Client: The target is an IS200/IS605 family transposase from Weissella cibaria, possibly just one domain of it, and the binder is a nanobody. Which surface does the binder cover?

Target sequence: MVWVTKYRKPVFTTPKLVQDMKDAINCLADNHDVEIQSMKVMPDHVHLLVSFKPKLAPADVVKILKGSSARLWFTAHPETKRKLWGGHLWSPSYYIGMLG

Starting binder sequence: QVQLVESGGGSVQPGESLRLSCQASGRISSFAITAWYRQAPGKQRELVARIFFNGDPDYGDSAWGRFTISRDNTRNTVYLQMTSLNVEDTAVYYCNGERIDLRNPNRLDDYWGRGTQVTVSS

Consultant: All the structures and binding outcomes discussed here are computed, not measured in an experiment. Residues are numbered sequentially along each chain. In the model, the binder covers a helical face of the target, running from K16 to H32 and from I64 to A76. Near its middle is a greasy patch of A24, C27, L28, L72 and A76, with acidic D20, D23 and D30 and basic K16 and R71 around it. The binder's CDR1 loop sits by D30 and N31. CDR2 places F53 in the greasy patch and D56 by K16. CDR3 runs from N31 and H32 across to R71.

Client: Take the CDR3 swap D101S first, made on the starting design. Is it predicted to strengthen or weaken binding?

Consultant: Neither; predicted binding stays about the same. The binder's D101 has no steady contact with the target, and neither does S101. Losing a negative charge there probably matters little because nothing on the target depends on it. The starting design remains the working design.

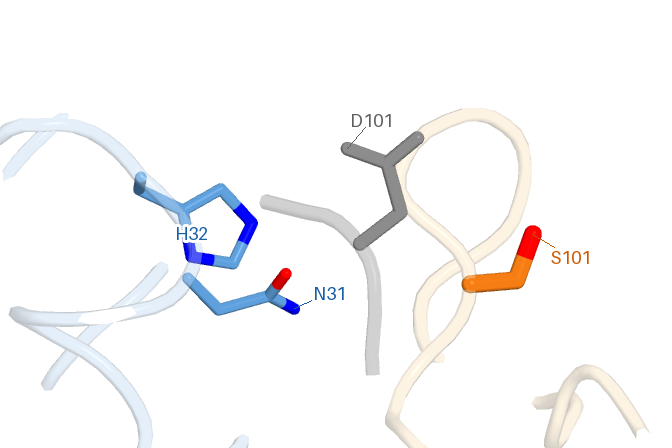
Close-up of D101S near target residues N31 and H32, with the old side chain in gray, the new one in orange and the target in blue. The close-ups each come from a single predicted structure, whose polar contacts are dashed; the text counts only contacts that most of the models share.

Client: On that same working design, F53W+L102V+L108E changes one CDR2 residue and two in CDR3. How would you characterise the binding outcome?

Consultant: Impaired binding, by prediction. F53 lies against D23, A24, C27, L72 and A76 of the target. L102 makes a backbone hydrogen bond to H32 and rests on H32 and I64, while L108 rests on R71. The model gives no reliable placement for the new side chains, so the contacts don't explain the drop, and the three swaps share it. The working design is unchanged.

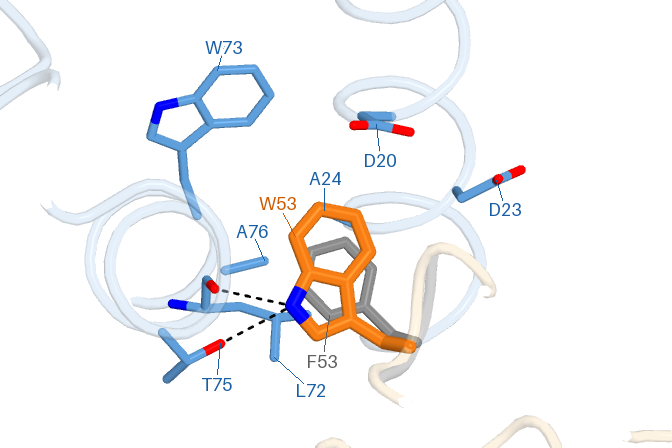
Close-up of F53W, with target residues D23, A24, L72 and A76 among those drawn.

Client: Next is A32L+F53R+R99Q, one swap in each CDR loop. Up, down or flat?

Consultant: Down, and by a large predicted margin. A32 only grazes C27 and L72, F53 fills the greasy patch, and R99 hydrogen-bonds to N31. The variant's contacts can't be read with any certainty. A likely contributor is F53R, which would push a charged side chain toward A24, C27 and L72, but the trio doesn't isolate it. The working design stands.

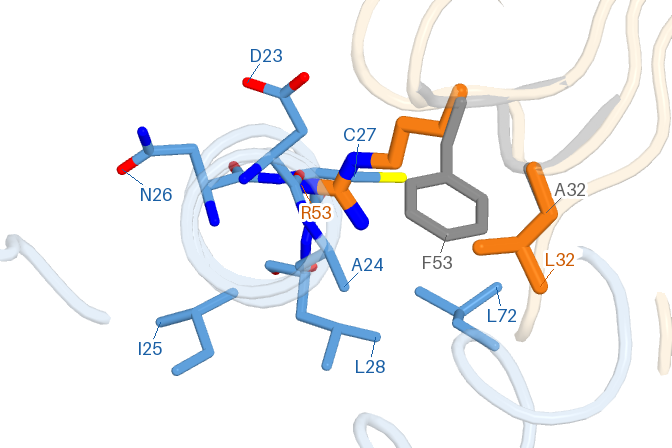
Close-up of F53R and A32L laid onto the earlier design's pose, near target residues A24, C27 and L72.

Client: Does S29V+F52N+L108K compromise binding relative to the working design?

Consultant: Yes, the prediction is that it does. In CDR1, S29 hydrogen-bonds to D30; in CDR2, F52 rests on T75; in CDR3, L108 rests on R71. No dependable pose emerges for the replacements. Valine's side chain cannot hydrogen-bond to D30, and K108 would bring a positive charge toward the positive R71, so either could plausibly hurt. All three swaps are dropped.

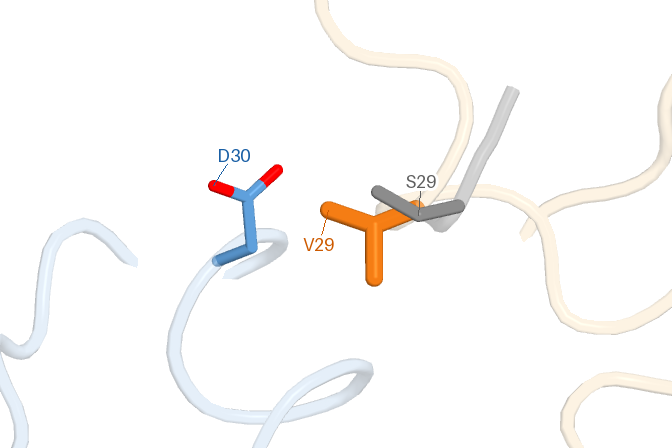
Close-up of S29V beside target residue D30.

Client: Now a single CDR3 swap, I100Q. Is it an improvement over the working design?

Consultant: No, it's predicted to be on par. I100 rests on L28, S68 and L72, and its backbone hydrogen-bonds to N31. Q100 keeps that backbone bond and the contacts with L28 and S68 but gives up L72, and L108 loses its contact with R71. The retained contacts may be enough to offset the losses. The working design keeps I100.

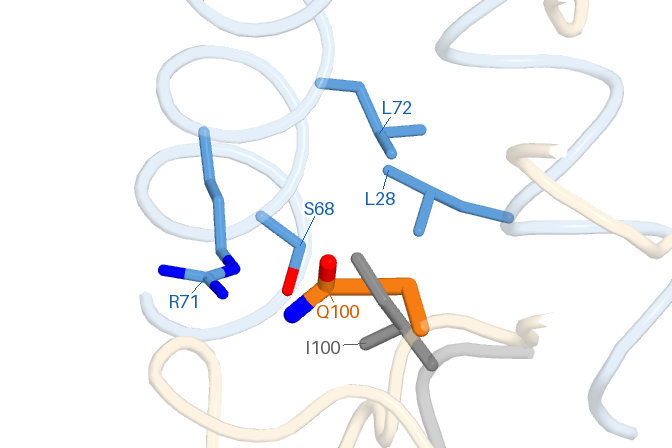
Close-up of I100Q near target residues L28, S68, R71 and L72.

Client: How does S30V+A32F+D56E alter the way the binder recognises the target?

Consultant: Predicted recognition worsens. S30 sits against D30 and N31, A32 grazes C27 and L72, and D56 forms a salt bridge with K16 despite having D20 close by. The new contacts are unresolved. D56E preserves the negative charge, so the much bulkier A32F may be the harder change to fit, though nothing here separates the three. The working design is kept.

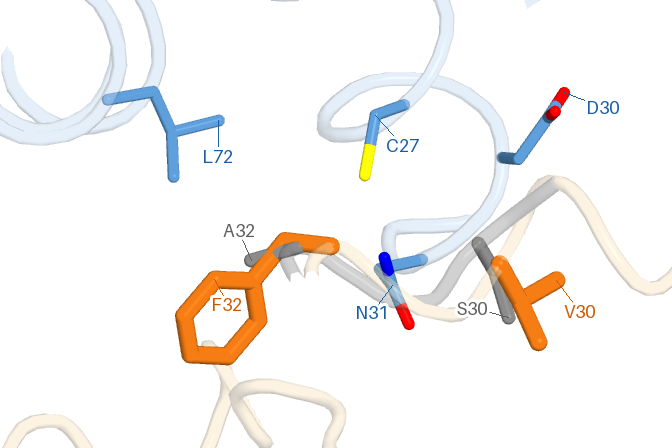
Close-up of S30V and A32F near target residues C27, D30, N31 and L72.

Client: F31W+F53N+R107F touches CDR1, CDR2 and CDR3. Is it predicted to strengthen or weaken binding?

Consultant: To weaken it, heavily. F31 only brushes C27 and R107 only brushes R71, whereas F53 is well buried against the greasy patch. The variant has no trustworthy pose. Asparagine is smaller and polar, so F53N probably gives up much of that greasy contact, but the other two swaps may contribute. None is carried forward.

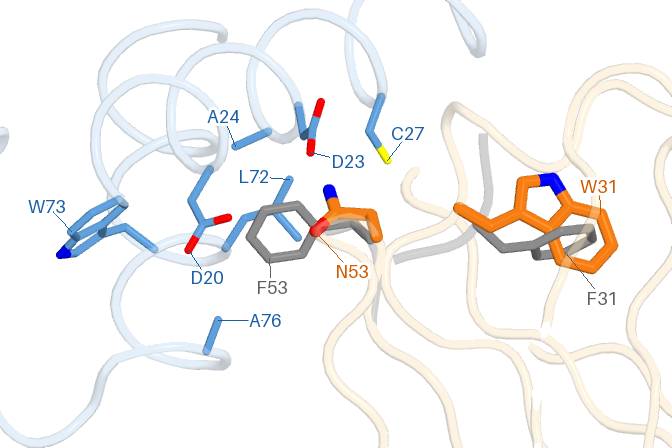
Close-up of F53N and F31W laid onto the earlier design's pose, near target residues A24, C27, L72 and A76.

Client: Characterise the binding outcome of F31W+R99H+I100V, again on the starting design.

Consultant: Impaired binding, according to the model. The original R99 hydrogen-bonds to N31, and I100 touches L28, S68 and L72 while its backbone bonds to N31. F31 has little contact to lose. Where the replacements settle is unclear, so the contacts leave the result unexplained. The working design doesn't change.

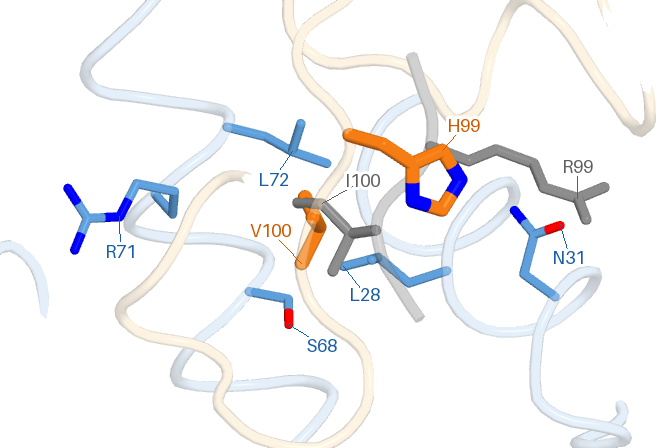
Close-up of I100V and R99H near target residues L28, N31, S68 and L72.

Client: R99V+D101Y+L108F sits entirely in CDR3. Up, down or flat?

Consultant: Down, as predicted. R99 bonds to N31, L108 rests on R71, and D101 has no steady partner. The model can't place the new side chains securely. Valine's side chain can't replace the arginine's hydrogen bond, which may be part of the cost, but the swaps came together. The working design stays put.

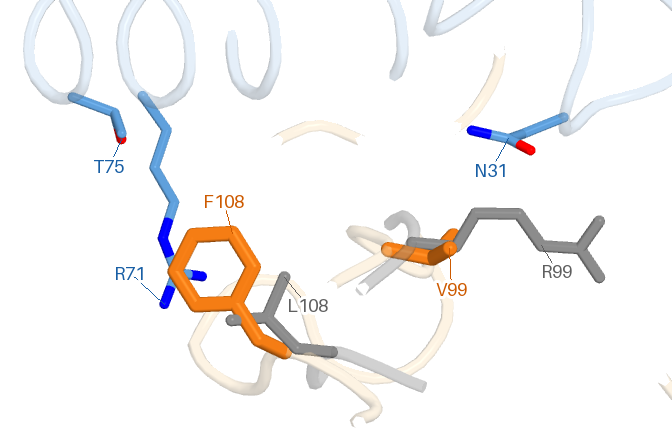
Close-up of L108F and R99V near target residues N31, R71 and T75.

Client: Does F53M+L102I+R107Y compromise binding relative to the working design?

Consultant: Yes, and the predicted loss is large. F53 leaves the greasy patch around A24, C27 and L72, L102 leaves its place by H32 and I64, and R107 had only slight contact with R71. The new arrangement is uncertain. Methionine is greasy but has no aromatic ring, so it may fill the F53 site less well; the trio can't prove that. The starting design is still the one to build on.

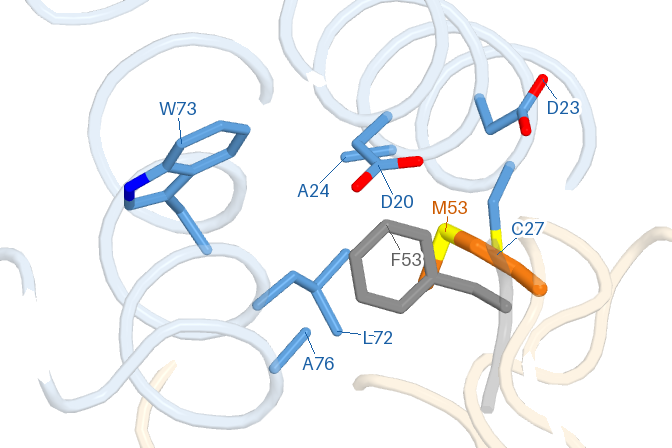
Close-up of F53M near target residues D23, A24, C27, L72 and A76.

Client: I100Q+L102R+P105L makes three CDR3 swaps. Is it an improvement over the working design?

Consultant: Yes, a predicted improvement. Q100 keeps its backbone bond to N31 and adds hydrogen bonds to H32 and S68. R102 hydrogen-bonds to the backbone of N31, rests on H32 and forms a salt bridge with D33. L105 keeps the old backbone bond to R71 and now reaches K63 and I64. Contacts from N106 and L108 to R71 disappear. The positive R102 probably suits the acidic D33, but credit stays shared. All three swaps join the working design.

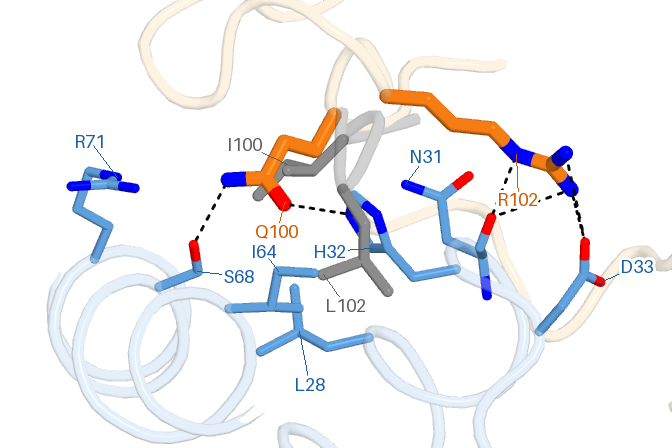
Close-up of I100Q and L102R near target residues N31, H32, D33 and S68.

Client: On this new working design, how does F53W alone alter recognition?

Consultant: Predicted recognition worsens. W53 keeps every contact F53 had, adds D20 and W73, and hydrogen-bonds to T75, while F52 loses its own contact with T75. The longer contact list doesn't explain the decline. Tryptophan's extra bulk may fit at a price the contacts don't show. F53 stays.

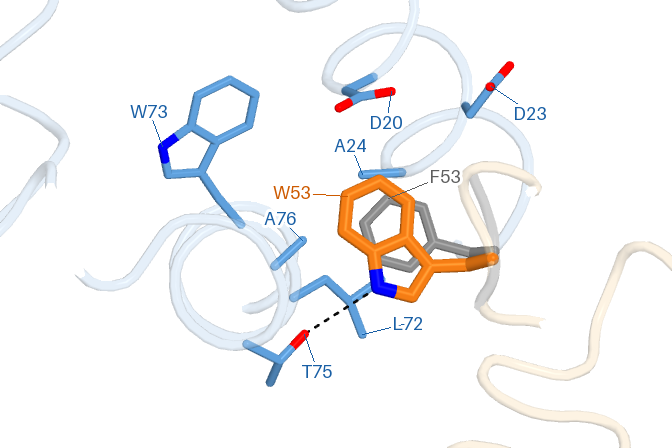
Close-up of F53W near target residues D23, L72, W73 and T75.

Client: R102L restores the original leucine at 102 but keeps Q100 and L105. Is it predicted to strengthen or weaken binding?

Consultant: To weaken it. R102's bond to the N31 backbone, its contact with H32 and its salt bridge with D33 all go, and L102 merely grazes S68. Q100 also loses its bonds to H32 and S68, and L105 loses K63, although R99 gains contact with N31. Leucine can't supply the charge or the hydrogen bond, which probably accounts for part of the loss. This isolates a benefit for arginine over leucine here, so R102 stays.

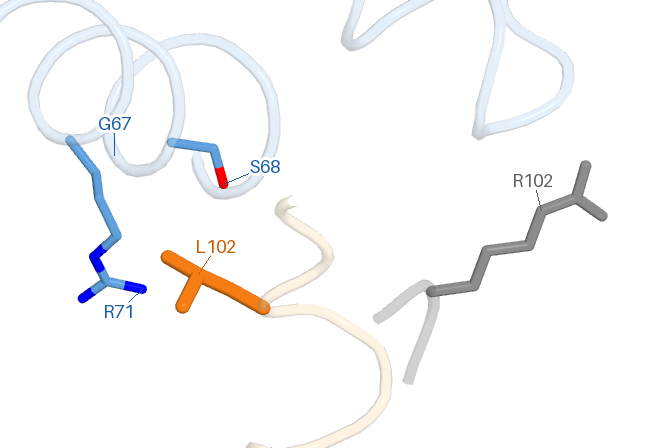
Close-up of R102L with the old binder laid onto the new pose, near target residues G67, S68 and R71.

Client: Characterise the binding outcome of S30G+D101S+L108W, which spans CDR1 and CDR3.

Consultant: Greatly improved binding, by prediction. W108 lies against R71 and L72, where L108 had no steady contact. G30 only skims C27, D30 and N31, and S101 grazes H32 just as D101 did. Elsewhere, E98 forms a salt bridge with R71, N54 reaches D23, and R99 settles on N31. Tryptophan's large aromatic surface may help at R71 and L72, but the gain belongs to the set. All three swaps are carried forward.

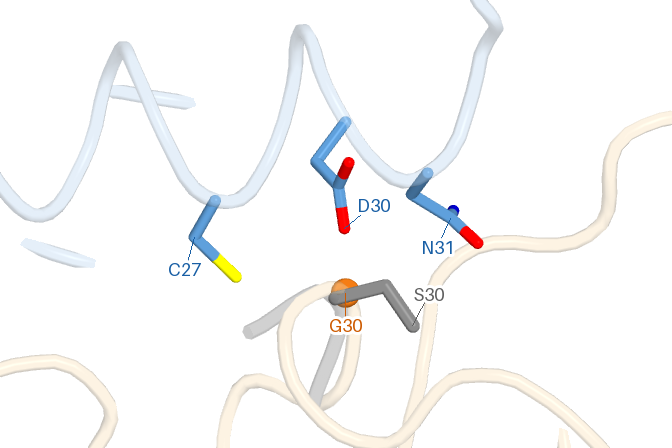
Close-up of S30G near target residues C27, D30 and N31.

Client: Building on that, G30Q+N54D+D56P changes CDR1 and two CDR2 positions. Up, down or flat?

Consultant: Down, with a large predicted drop. N54 hydrogen-bonds to D20 and lies against D20 and D23, and D56 pairs with K16. The variant's pose is unsettled. N54D would put a negative charge near two acidic residues, while D56P removes the charge that meets K16; both are plausible costs, neither separated from G30Q. The working design is untouched.

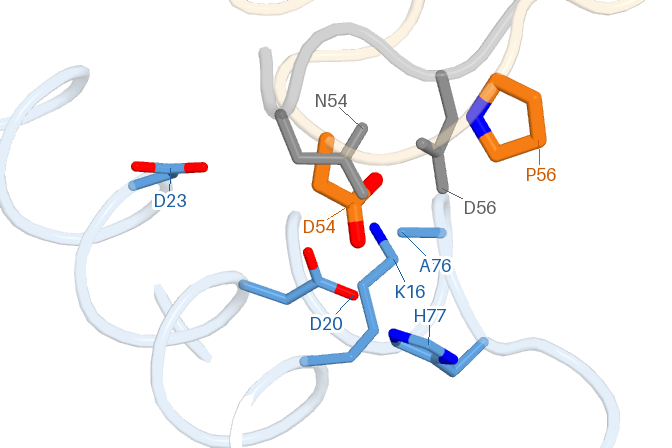
Close-up of N54D and D56P laid onto the earlier design's pose, near target residues K16, D20 and D23.

Client: Does the single CDR2 swap F52L compromise binding?

Consultant: No, it's a predicted improvement. F52 rests on T75; L52 rests on both T75 and A76. R102 loses its salt bridge with D33, yet the overall prediction still rises. Leucine's smaller, greasy side chain may suit this spot better than the phenylalanine ring. Because the swap is alone, it earns the credit, and L52 enters the working design.

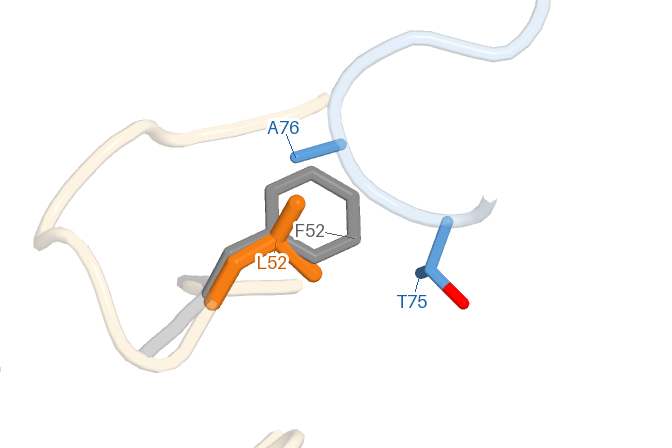
Close-up of F52L near target residues T75 and A76.

Client: Is L52P+R99Y+R102K an improvement over this working design?

Consultant: No, it's predicted to be a large step backward. P52 keeps A76 but loses T75. Y99 hydrogen-bonds to N31, and K102 still bonds to the N31 backbone, so those sites retain contact. R27 gains D30, but G30 loses its backbone bond to D30, A32 loses L72, and F53 loses C27. Proline's smaller side chain may cost contact at 52, but the combination hides each swap's share. The working design keeps L52, R99 and R102.

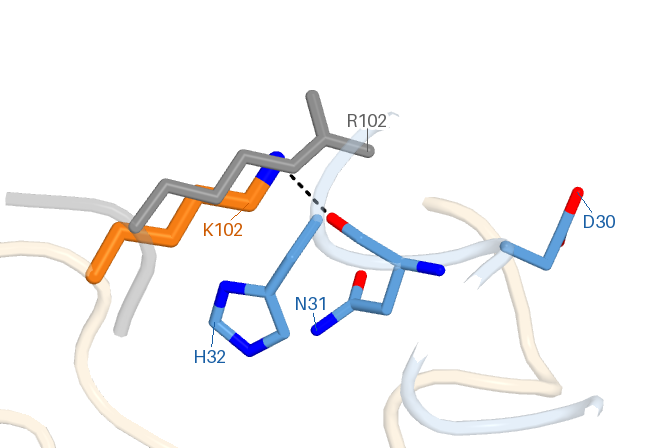
Close-up of R102K near target residues D30, N31 and H32.

Client: Which design is best overall, then?

Consultant: The one completed by F52L. It differs from the start by S30G+F52L+I100Q+D101S+L102R+P105L+L108W, and its predicted binding is far stronger.

Best design sequence: QVQLVESGGGSVQPGESLRLSCQASGRISGFAITAWYRQAPGKQRELVARILFNGDPDYGDSAWGRFTISRDNTRNTVYLQMTSLNVEDTAVYYCNGERQSRRNLNRWDDYWGRGTQVTVSS

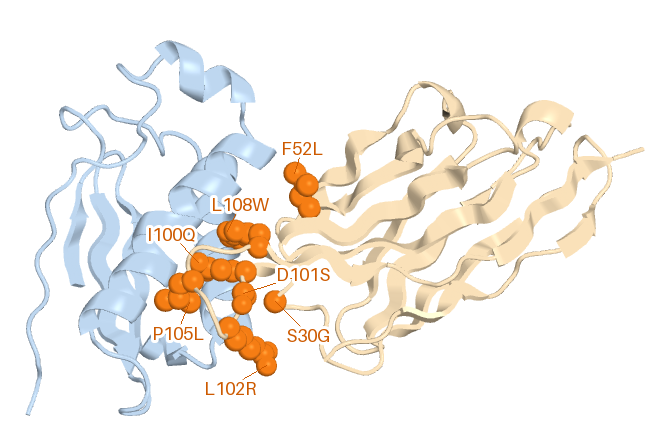
The whole final complex, with the target in pale blue, the binder in pale orange and the side chains that differ from the start as orange spheres.

Client: What does this target want from a binder?

Consultant: The predictions favor phenylalanine at 53, in the greasy patch: tryptophan alone does worse, and arginine, asparagine and methionine all appear in losing groups. Next to it, 52 favors leucine over phenylalanine for T75 and A76. At 102, arginine beats leucine in a direct test; in the best design it holds the N31 backbone, not D33.

Other lessons are less certain. Tryptophan at 108, against R71 and L72, and leucine at 105, by D60, K63 and I64, arrive only within winning groups. Keeping D56 opposite K16, N54 by D20 and D23, S29 by D30 and R99 by N31 looks prudent, since their replacements appear only in losing groups. Position 101 seems tolerant, and glutamine at 100 is neutral when tested alone on the starting design.

So the predictions favor a fitted greasy core with polar and charged partners around it. They give reason to avoid polar or charged side chains at 53, and to be wary of extra bulk at 32 or added negative charge near D20 and D23.